Student: The target is pyridoxal phosphate homeostasis protein from Eubacteriales: MNKCALQSSANEKEDNQLTALIPEANKQREAEIQKAYETLQEDIRQSAVRAGRPADSVRLIAVTKNFGTADIDAILALGHTELGENRVQEMNSKIDYYTERNQLYSWHMIGTLQRNKVRQIVGRVAMIHSVDSLPLLKEIEKRSAEAACVTEVLLQVNISLEESKHGFTSAEIAPLLQKRDKFPHIRFRGLMTMAPHYDDPEQTRPIFRAARLLQEKLSTDLNLPDFDQLSMGMTNDYHQAIEEGSTMLRVGSAIFGSRYQ

The starting nanobody is: QVQLVESGGGLVQAGGSLRLSCTASGYDFSIERMAWYRQAPGKERELVAAIIYTGSTSYADSVKGRFTISRDNTKNTVSLQMDSLKPEDTAVYYCNAFVYLRGRIVVFHFWGQGTQVTVSS

Co-folded model of the target and the binder:
């Protein structure tokens, strides 16, 4: 919290220093975020090359949940456009803010999406990663048709099946895609998955590999060349995800720090 | 990068007509969807009409039968014909486009600066 009103200022010089400290603290926060972002992007590029992939083959989705527009502005100033949000209300307020400022952005819905909120995001987001059930998919189709838009989706797959109730099983995906003509306002672009948290991130590798092999098999078997995206890999496991073929990473804390810190 | 420029707003009496136009300009882009939104003072921005690349359209219930959206694919232009205008149609009207940019795999959303439509009673 800014406490400049609590600091005793005996003269205009001290008041000017306090005012300058507020803008200077904002500049320091901005610089910290920009350095973290540039470091992360270089590491992503180098990790892709070490894995035998093109340097630009992995996209970064900057996860902005619980961070304000001042923090987001720091990476937008560097030309970053792809942002991720977990909650519809927070995402929409940020979309409104940046729309009024003519900012180039591309917002991804990456968190659990309730059916009753789908109407609020169709026509506003670039992609929904978190499509985890047939009822949700049907709602997205209905609302996209009503809004005359085509919504890009990733199907969330639960590879581990241990404790999550979210996501399709691997076996459910092919039958769903075979019925894709029932969803003319949806473009199926690939898969999203999350690995459990492991103390050793190498334990995520089999899960990411399984997601890639599933995506490749689905794309080939159903002749879907545009079903080619893999959204997998977060702050603690993105190196393993890159090595296993991820095309999109969802990273927040490595850019912005811990939430509520 | 893509720019959207709106035209055709203005002042009109109730029962009158206006035609809005919006042209997308830039290089190495393709348009997935064009739409018109509007925002009245103190209200949230709302979808008025949209058209996707297949020609399918959508209209807000409040404008059905009075407004017609159309596009000219050769000029990347969308138009909104507004007939039988009512005072409640008074708003800033914004053009919106979903656009694929060169080297990008997802659409980006572009907005125009808006054009004022005022319908006097």
């Amino acid at each position: 919290m800014n406490k400049c009103a609590l600091q005793s200022s005996a003269n205009e010089k001290e008041d000017n220093q306090l005012t300058a400290l507020i803008p200077e603290a904002n500049k320091q926060r901005e610089a910290e975020i920009q350095k973290a972002y540039e470091t992360l992007q270089e590491d992503i590029r180098q990790s892709a090359v070490r894995a035998g992939r093109p340097a630009d083959s992995v996209r970064l989705i900057a996860v902005t949940k619980n961070f304000g527009t001042a923090d987001i502005d720091a990476i937008l100033a560097l030309g970053h456009t792809e942002l991720g949000e977990n909650r519809v209300q927070e995402m929409n307020s940020k979309i409104d803010y940046y729309t009024e400022r003519n900012q180039l952005y591309s917002w991804h819905m990456i968190g659990t999406l309730q059916r009753n909120k789908v109407r609020q995001i169709v026509g506003r987001v670039a992609m929904i990663h978190s499509v985890d059930s047939l009822p949700l998919l049907k709602e997205i189709e209905k609302r996209s048709a009503e809004a005359a838009c085509v919504t890009e989706v990733l199907l969330q797959v639960n590879i581990s099946l241990e404790e999550s109730k979210h996501g399709f099983t691997s076996a459910e995906i092919a039958p769903l895609l075979q019925k894709r003509d029932k969803f003319p306002h949806i473009r199926f672009r690939g898969l999203m998955t999350m690995a459990p948290h492991y103390d050793d991130p190498e334990q995520t590798r089999p899960i990411f590999r399984a997601a890639r092999l599933l995506q490749e098999k689905l794309s080939t078997d159903l002749n879907l060349p545009d079903f080619d995206q893999l959204s997998m890999g977060m702050t603690n496991d993105y190196h393993q995800a890159i090595e296993e073929g991820s095309t999109m990473l969802r990273v927040g804390s490595a850019i912005f720090g811990s939430r509520y810190q | 990068q893509v720019q959207l420029v709106e035209s055709g707003g203005g002042l009109v009496q109730a029962g009158g007509s206006l035609r809005l136009s919006c042209t997308a300009s830039g290089y190495d882009f393709s348009i997935e969807r064009m739409a018109w939104y509007r925002q009245a003072p103190g209200k949230e921005r709302e979808l008025v009409a949209a058209i996707i690349y297949t020609g399918s359209t959508s209209y807000a219930d409040s404008v059905k039968g009075r407004f017609t959206i159309s596009r000219d694919n050769t000029k990347n232009t969308v138009s909104l014909q507004m007939d039988s205008l009512k005072p409640e149609d008074t708003a800033v009207y914004y053009c919106n486009a979903f656009v694929y940019l060169r080297g990008r795999i997802v659409v980006f959303h572009f907005w125009g600066q808006g054009t004022q439509v005022t319908v006097s009673s």

Tutor: All structures and binding changes here are computed predictions, not measurements.

Student: Numbering each chain sequentially, take S58A. The binder's Ser58, in CDR2, hydrogen-bonds to the backbone of target Glu146 and rests against Ala147 and Ala148. Does the swap raise, lower or preserve binding?

Tutor: It raises predicted binding, so this variant becomes the reference, our best design so far. Ala58 gives up the hydrogen bond but still touches both alanines. A small nonpolar group probably suits that patch better than a hydroxyl.

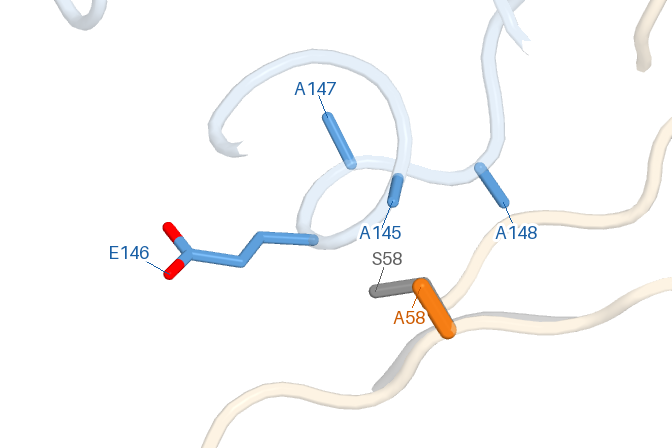
S58A near target Glu146, Ala147 and Ala148, with the old side chain gray, the new one orange and target residues blue. These views use one predicted model apiece and draw its polar contacts as dashes; the description keeps to bonds found in a majority of the models.

Student: In CDR3, His109 lies against target Tyr105, Arg124 and Val125, and hydrogen-bonds to the Arg124 backbone. Would H109K bind any differently from the reference?

Tutor: Yes, far more weakly in the model, so histidine stays. No reliable binding arrangement emerges. Lysine may fail because it replaces a flat ring with a flexible, positive chain beside an arginine.

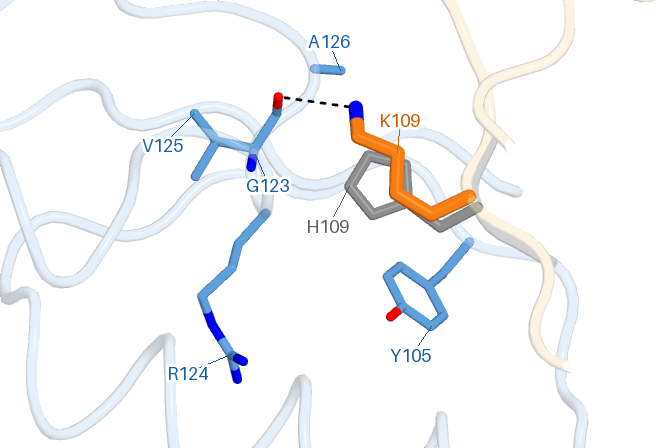
H109K beside target Tyr105, Arg124 and Val125.

Student: The binder's Val106, also in CDR3, touches target Ala126. How would you rate V106S?

Tutor: Most likely beneficial by the prediction, and we keep it. The new serine hydrogen-bonds to Arg59 and Glu82 on the target's strands, while binder Tyr100 gains packing against Glu152. A small hydroxyl seems able to engage charged neighbours that valine cannot.

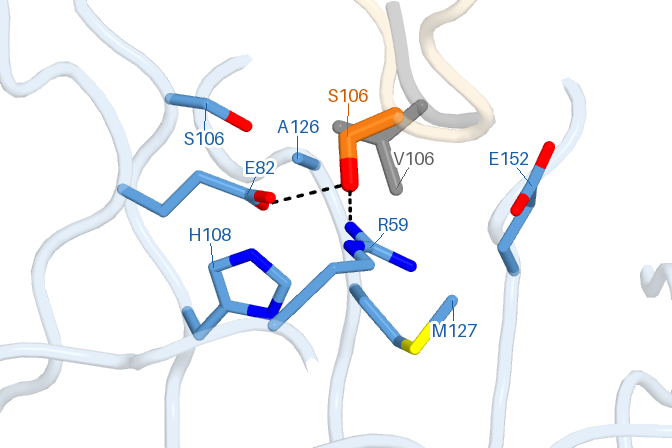
V106S with target Arg59, Glu82 and Ala126.

Student: Arg33 in CDR1 hydrogen-bonds to the backbone of target Ala147 and Ala148 and leans on Cys149. What does R33L do to binding?

Tutor: It lowers predicted binding sharply, so we retain arginine. The variant has no trustworthy placement on the target. Leucine's side chain cannot donate hydrogen bonds, which plausibly matters where a target helix ends and exposes backbone carbonyls.

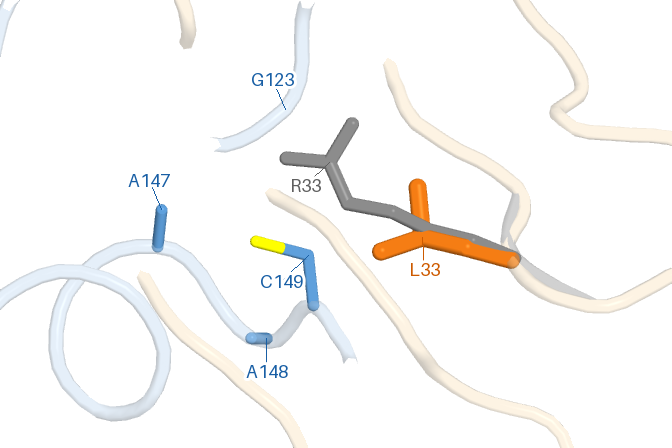
R33L, overlaid on the earlier design's pose, near target Ala147, Ala148 and Cys149.

Student: Consider L101M+S106F+F108L in CDR3. Leu101 has no stable contact, Ser106 bonds to target Arg59 and Glu82, and Phe108 sits against target Thr81, Leu104, Tyr105 and Ser106. Would binding differ?

Tutor: Yes, it is predicted to be much weaker, and the reference stands. The model cannot place this variant confidently. Losing the serine's hydroxyl or the ring at 108 could be responsible, but the swaps come together, so none can be singled out.

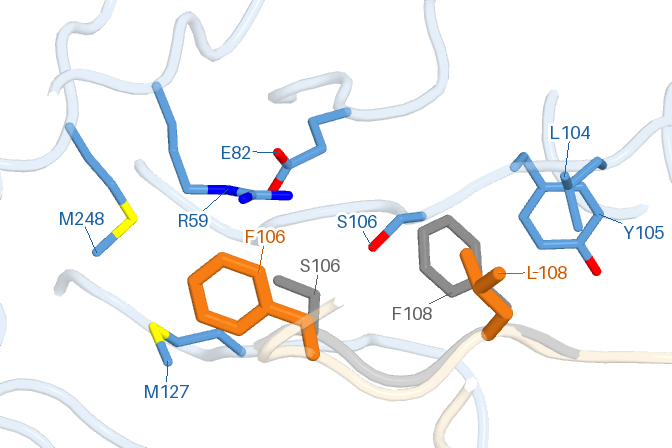
S106F and F108L near target Arg59, Glu82, Leu104 and Tyr105.

Student: In the reference, His109 touches target Tyr105 and Arg124 and bonds to the latter's backbone. How does H109F rate?

Tutor: As highly beneficial in the prediction, making it the new reference. Phe109 packs against Tyr105, Arg124 and Val125. The hydrogen bond goes, as does some packing by binder Tyr100, Ile105 and Phe108. I infer that this site values a hydrophobic ring above a polar bond.

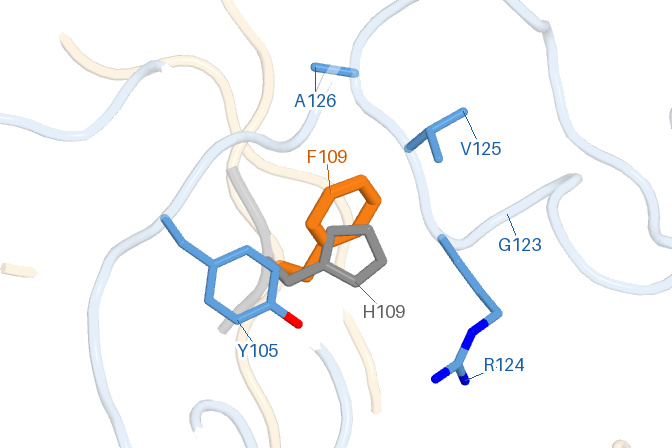
H109F beside target Tyr105, Arg124 and Val125.

Student: Arg33 still bonds to the backbone of target Ala147 and Ala148 and touches Cys149. Does R33K raise, lower or preserve binding?

Tutor: It greatly lowers computed binding, so arginine remains. Again there is no dependable pose. Positive charge alone appears insufficient: arginine's broad guanidinium group can bridge neighbouring carbonyls in a way lysine's shorter chain and single amine may not.

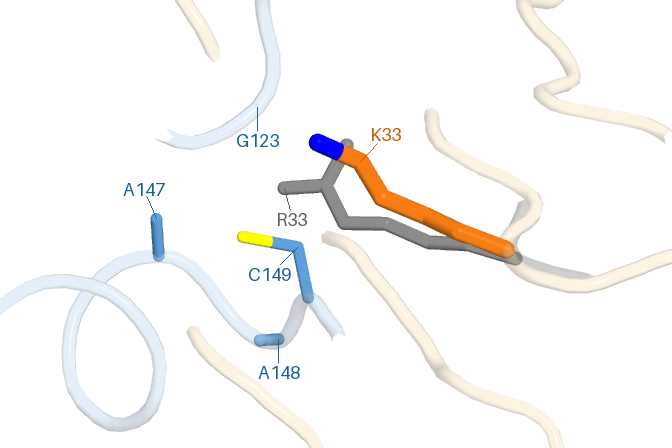
R33K near target Ala147, Ala148 and Cys149.

Student: Take F98T+R102S+I105P in CDR3. Phe98 touches target Gly123, Arg102 has no consistent partner, and Ile105 rests on target Arg59. Would this variant bind differently?

Tutor: Yes, more strongly in the model, and all three swaps carry forward. Thr98 and Ser102 make no lasting contact, Pro105 still meets Arg59, and binder Phe109 now reaches Gly123. Proline might stiffen the loop, or the smaller residue at 98 might make room for Phe109, but no swap can be credited alone.

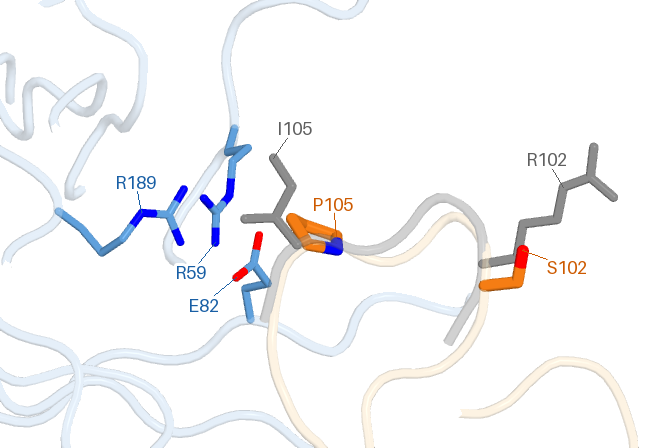
I105P and R102S with target Arg59, Glu82 and Arg189.

Student: The binder's Arg104, in CDR3, only grazes target Thr81. How would you rate R104K?

Tutor: Most likely neutral by the prediction, so the reference is unchanged. Lysine finds no regular partner. This position probably lies at the interface's edge, where either positive side chain serves.

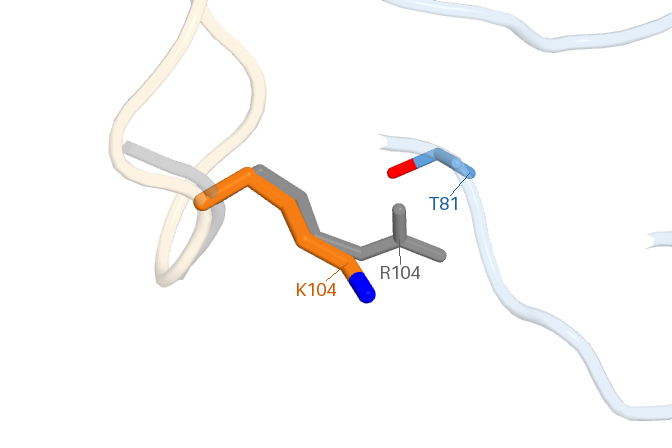
R104K near target Thr81.

Student: Phe108 packs against target Thr81, Leu104 and Tyr105. Which way, if any, does F108W move binding?

Tutor: Predicted binding drops steeply, so phenylalanine stays. Trp108 touches target Thr81, Leu104 and Ser106, but not Tyr105. Binder Tyr100 regains packing on Glu152, yet Leu101 loses target Leu104 and Phe109 loses Tyr105. The larger ring seems to disturb its neighbours' fit.

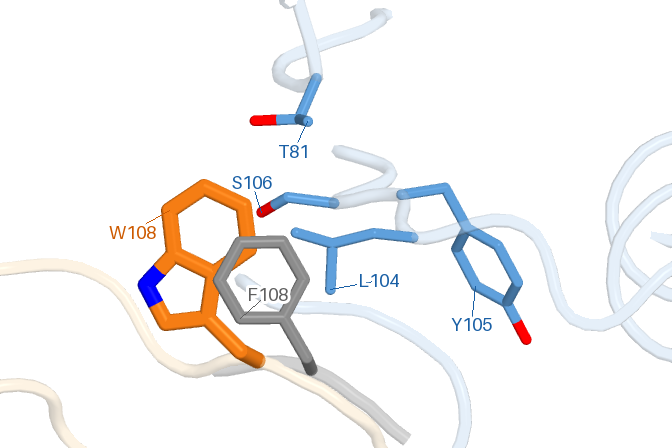
F108W among target Thr81, Leu104, Tyr105 and Ser106.

Student: Phe109 now contacts target Tyr105, Gly123, Arg124 and Val125. Would F109N bind any differently?

Tutor: Yes, more weakly in the model, so we keep phenylalanine. Asparagine merely brushes Gly123 and Arg124. A short polar side chain apparently cannot cover this surface, which fits the advantage of rings here.

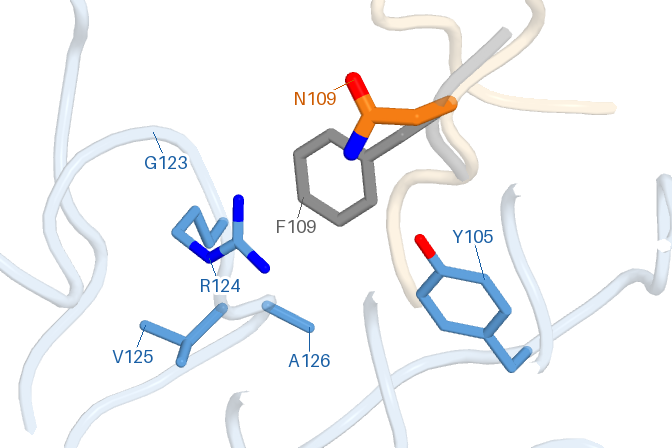
F109N near target Tyr105, Gly123, Arg124 and Val125.

Student: Returning to Phe108, against target Thr81, Leu104 and Tyr105, how does F108E rate?

Tutor: As very harmful in the prediction, and it is dropped. Glutamate only skims those residues and target Ser106, and the binder shifts. Binder Tyr53 loses its hydrogen bond to Arg187, while Leu101 and Phe109 lose packing on Leu104 and Tyr105. A carboxylate probably cannot anchor the loop on this largely nonpolar patch.

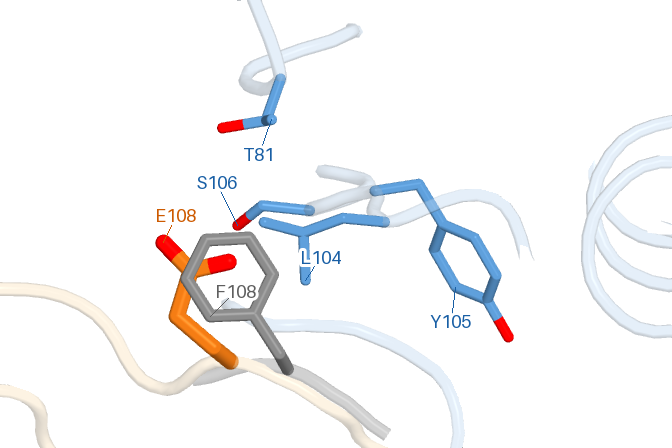
F108E among target Thr81, Leu104, Tyr105 and Ser106.

Student: Ala58 sits against target Ala147 and Ala148. Does A58W raise, lower or preserve binding?

Tutor: It lowers modelled binding by a wide margin, so alanine stays. Tryptophan touches only Ala148, and binder Phe109 loses Tyr105. There is probably too little room at this helix end for a bulky ring.

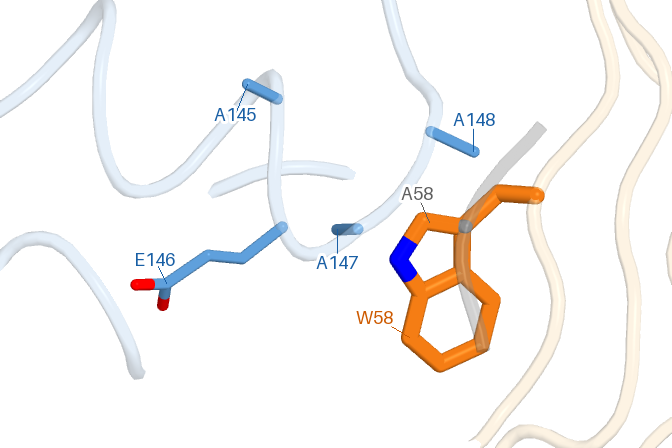
A58W near target Glu146, Ala147 and Ala148.

Student: Phe110 in CDR3 rests on target Leu104. Would F110L change binding?

Tutor: No, the prediction is essentially the same, and the reference holds. Leu110 makes only faint contact with target Leu104, and binder Leu101 loses its own contact there. That packing seems to contribute little.

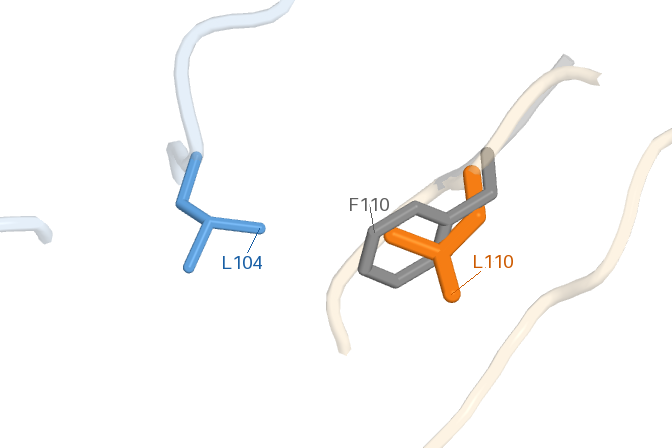
F110L beside target Leu104.

Student: How would you rate R33A, given Arg33's bonds to the target backbone at Ala147 and Ala148 and its contact with Cys149?

Tutor: Most likely harmful in the model, so arginine stays. Ala33 scarcely reaches Ala148. Binder Ala50 gains contact with that residue, while Phe109 loses Tyr105. The missing hydrogen bonds probably account for the decline, though the contacts don't explain why alanine costs less than leucine or lysine.

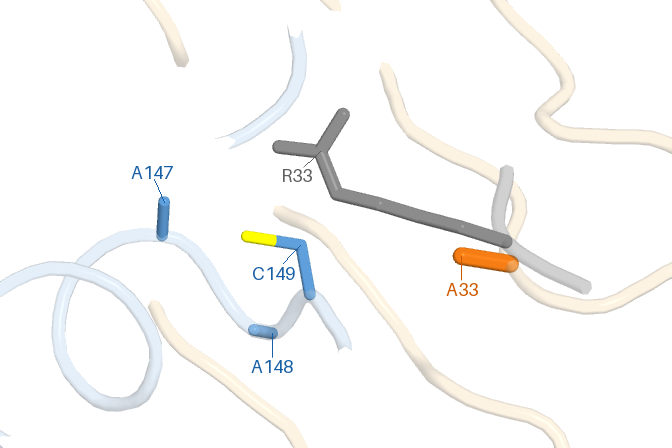
R33A near target Ala147, Ala148 and Cys149.

Student: Consider I52L+T98K+S102R. Ile52 in CDR2 touches target Ala148 and Cys149, while Thr98 and Ser102 have no settled partners. What happens to binding?

Tutor: It is predicted to fall, so none of these is kept. Leu52 adds contact with Val150 and Arg102 finds no partner. Lys98 bonds to the Val150 backbone but sits near target Arg187, also positive. Binder Ser106 and Phe108 gain contacts with target Ser106, while Tyr53 loses Arg187 and Phe109 loses Tyr105. Charge repulsion is a plausible cause, but it isn't isolated.

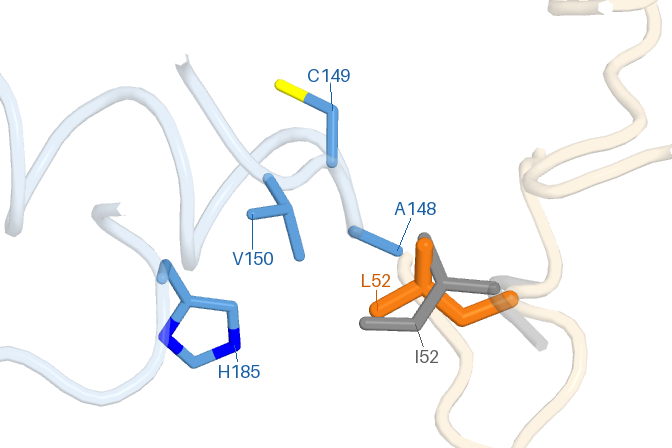
I52L near target Ala148, Cys149 and Val150.

Student: Which design is best overall?

Tutor: The one carrying S58A+F98T+R102S+I105P+V106S+H109F. It has a confidently modelled interface and is predicted to bind far better than the start: QVQLVESGGGLVQAGGSLRLSCTASGYDFSIERMAWYRQAPGKERELVAAIIYTGSTAYADSVKGRFTISRDNTKNTVSLQMDSLKPEDTAVYYCNATVYLSGRPSVFFFWGQGTQVTVSS

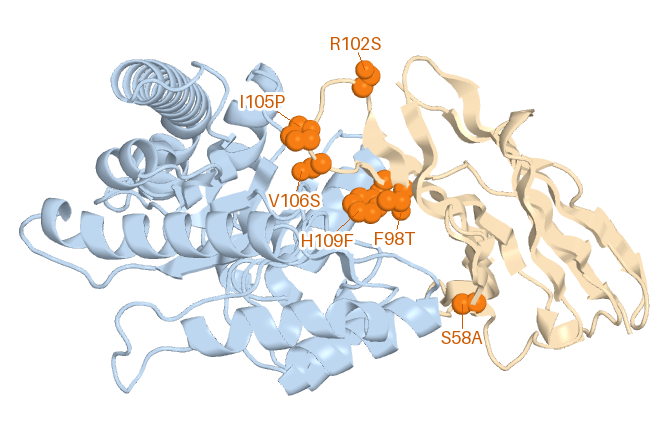
The final complex, with the target pale blue, the binder pale orange and side chains that differ from the start as orange spheres.

Student: So what does this target want from a binder?

Tutor: The predictions favor phenylalanine at binder positions 108 and 109, covering target Thr81, Leu104, Tyr105 and the Gly123 to Val125 loop. They favor arginine at 33 to bond with the backbone of Ala147 and Ala148, a small nonpolar residue at 58 beside those alanines, and a small hydroxyl at 106 for Arg59 and Glu82.

Binder Glu32, Tyr53 and Tyr100 supply polar bonds to target Arg187, though no swap tests them. Thr98, Ser102 and Pro105 are supported only as a group, while 104 and 110 tolerate the conservative swaps tried.

The predictions argue against replacing Arg33, even with lysine, against tryptophan at 58 or 108, glutamate at 108, and lysine or asparagine at 109. More tentatively, they discourage placing a positive charge beside target Arg187.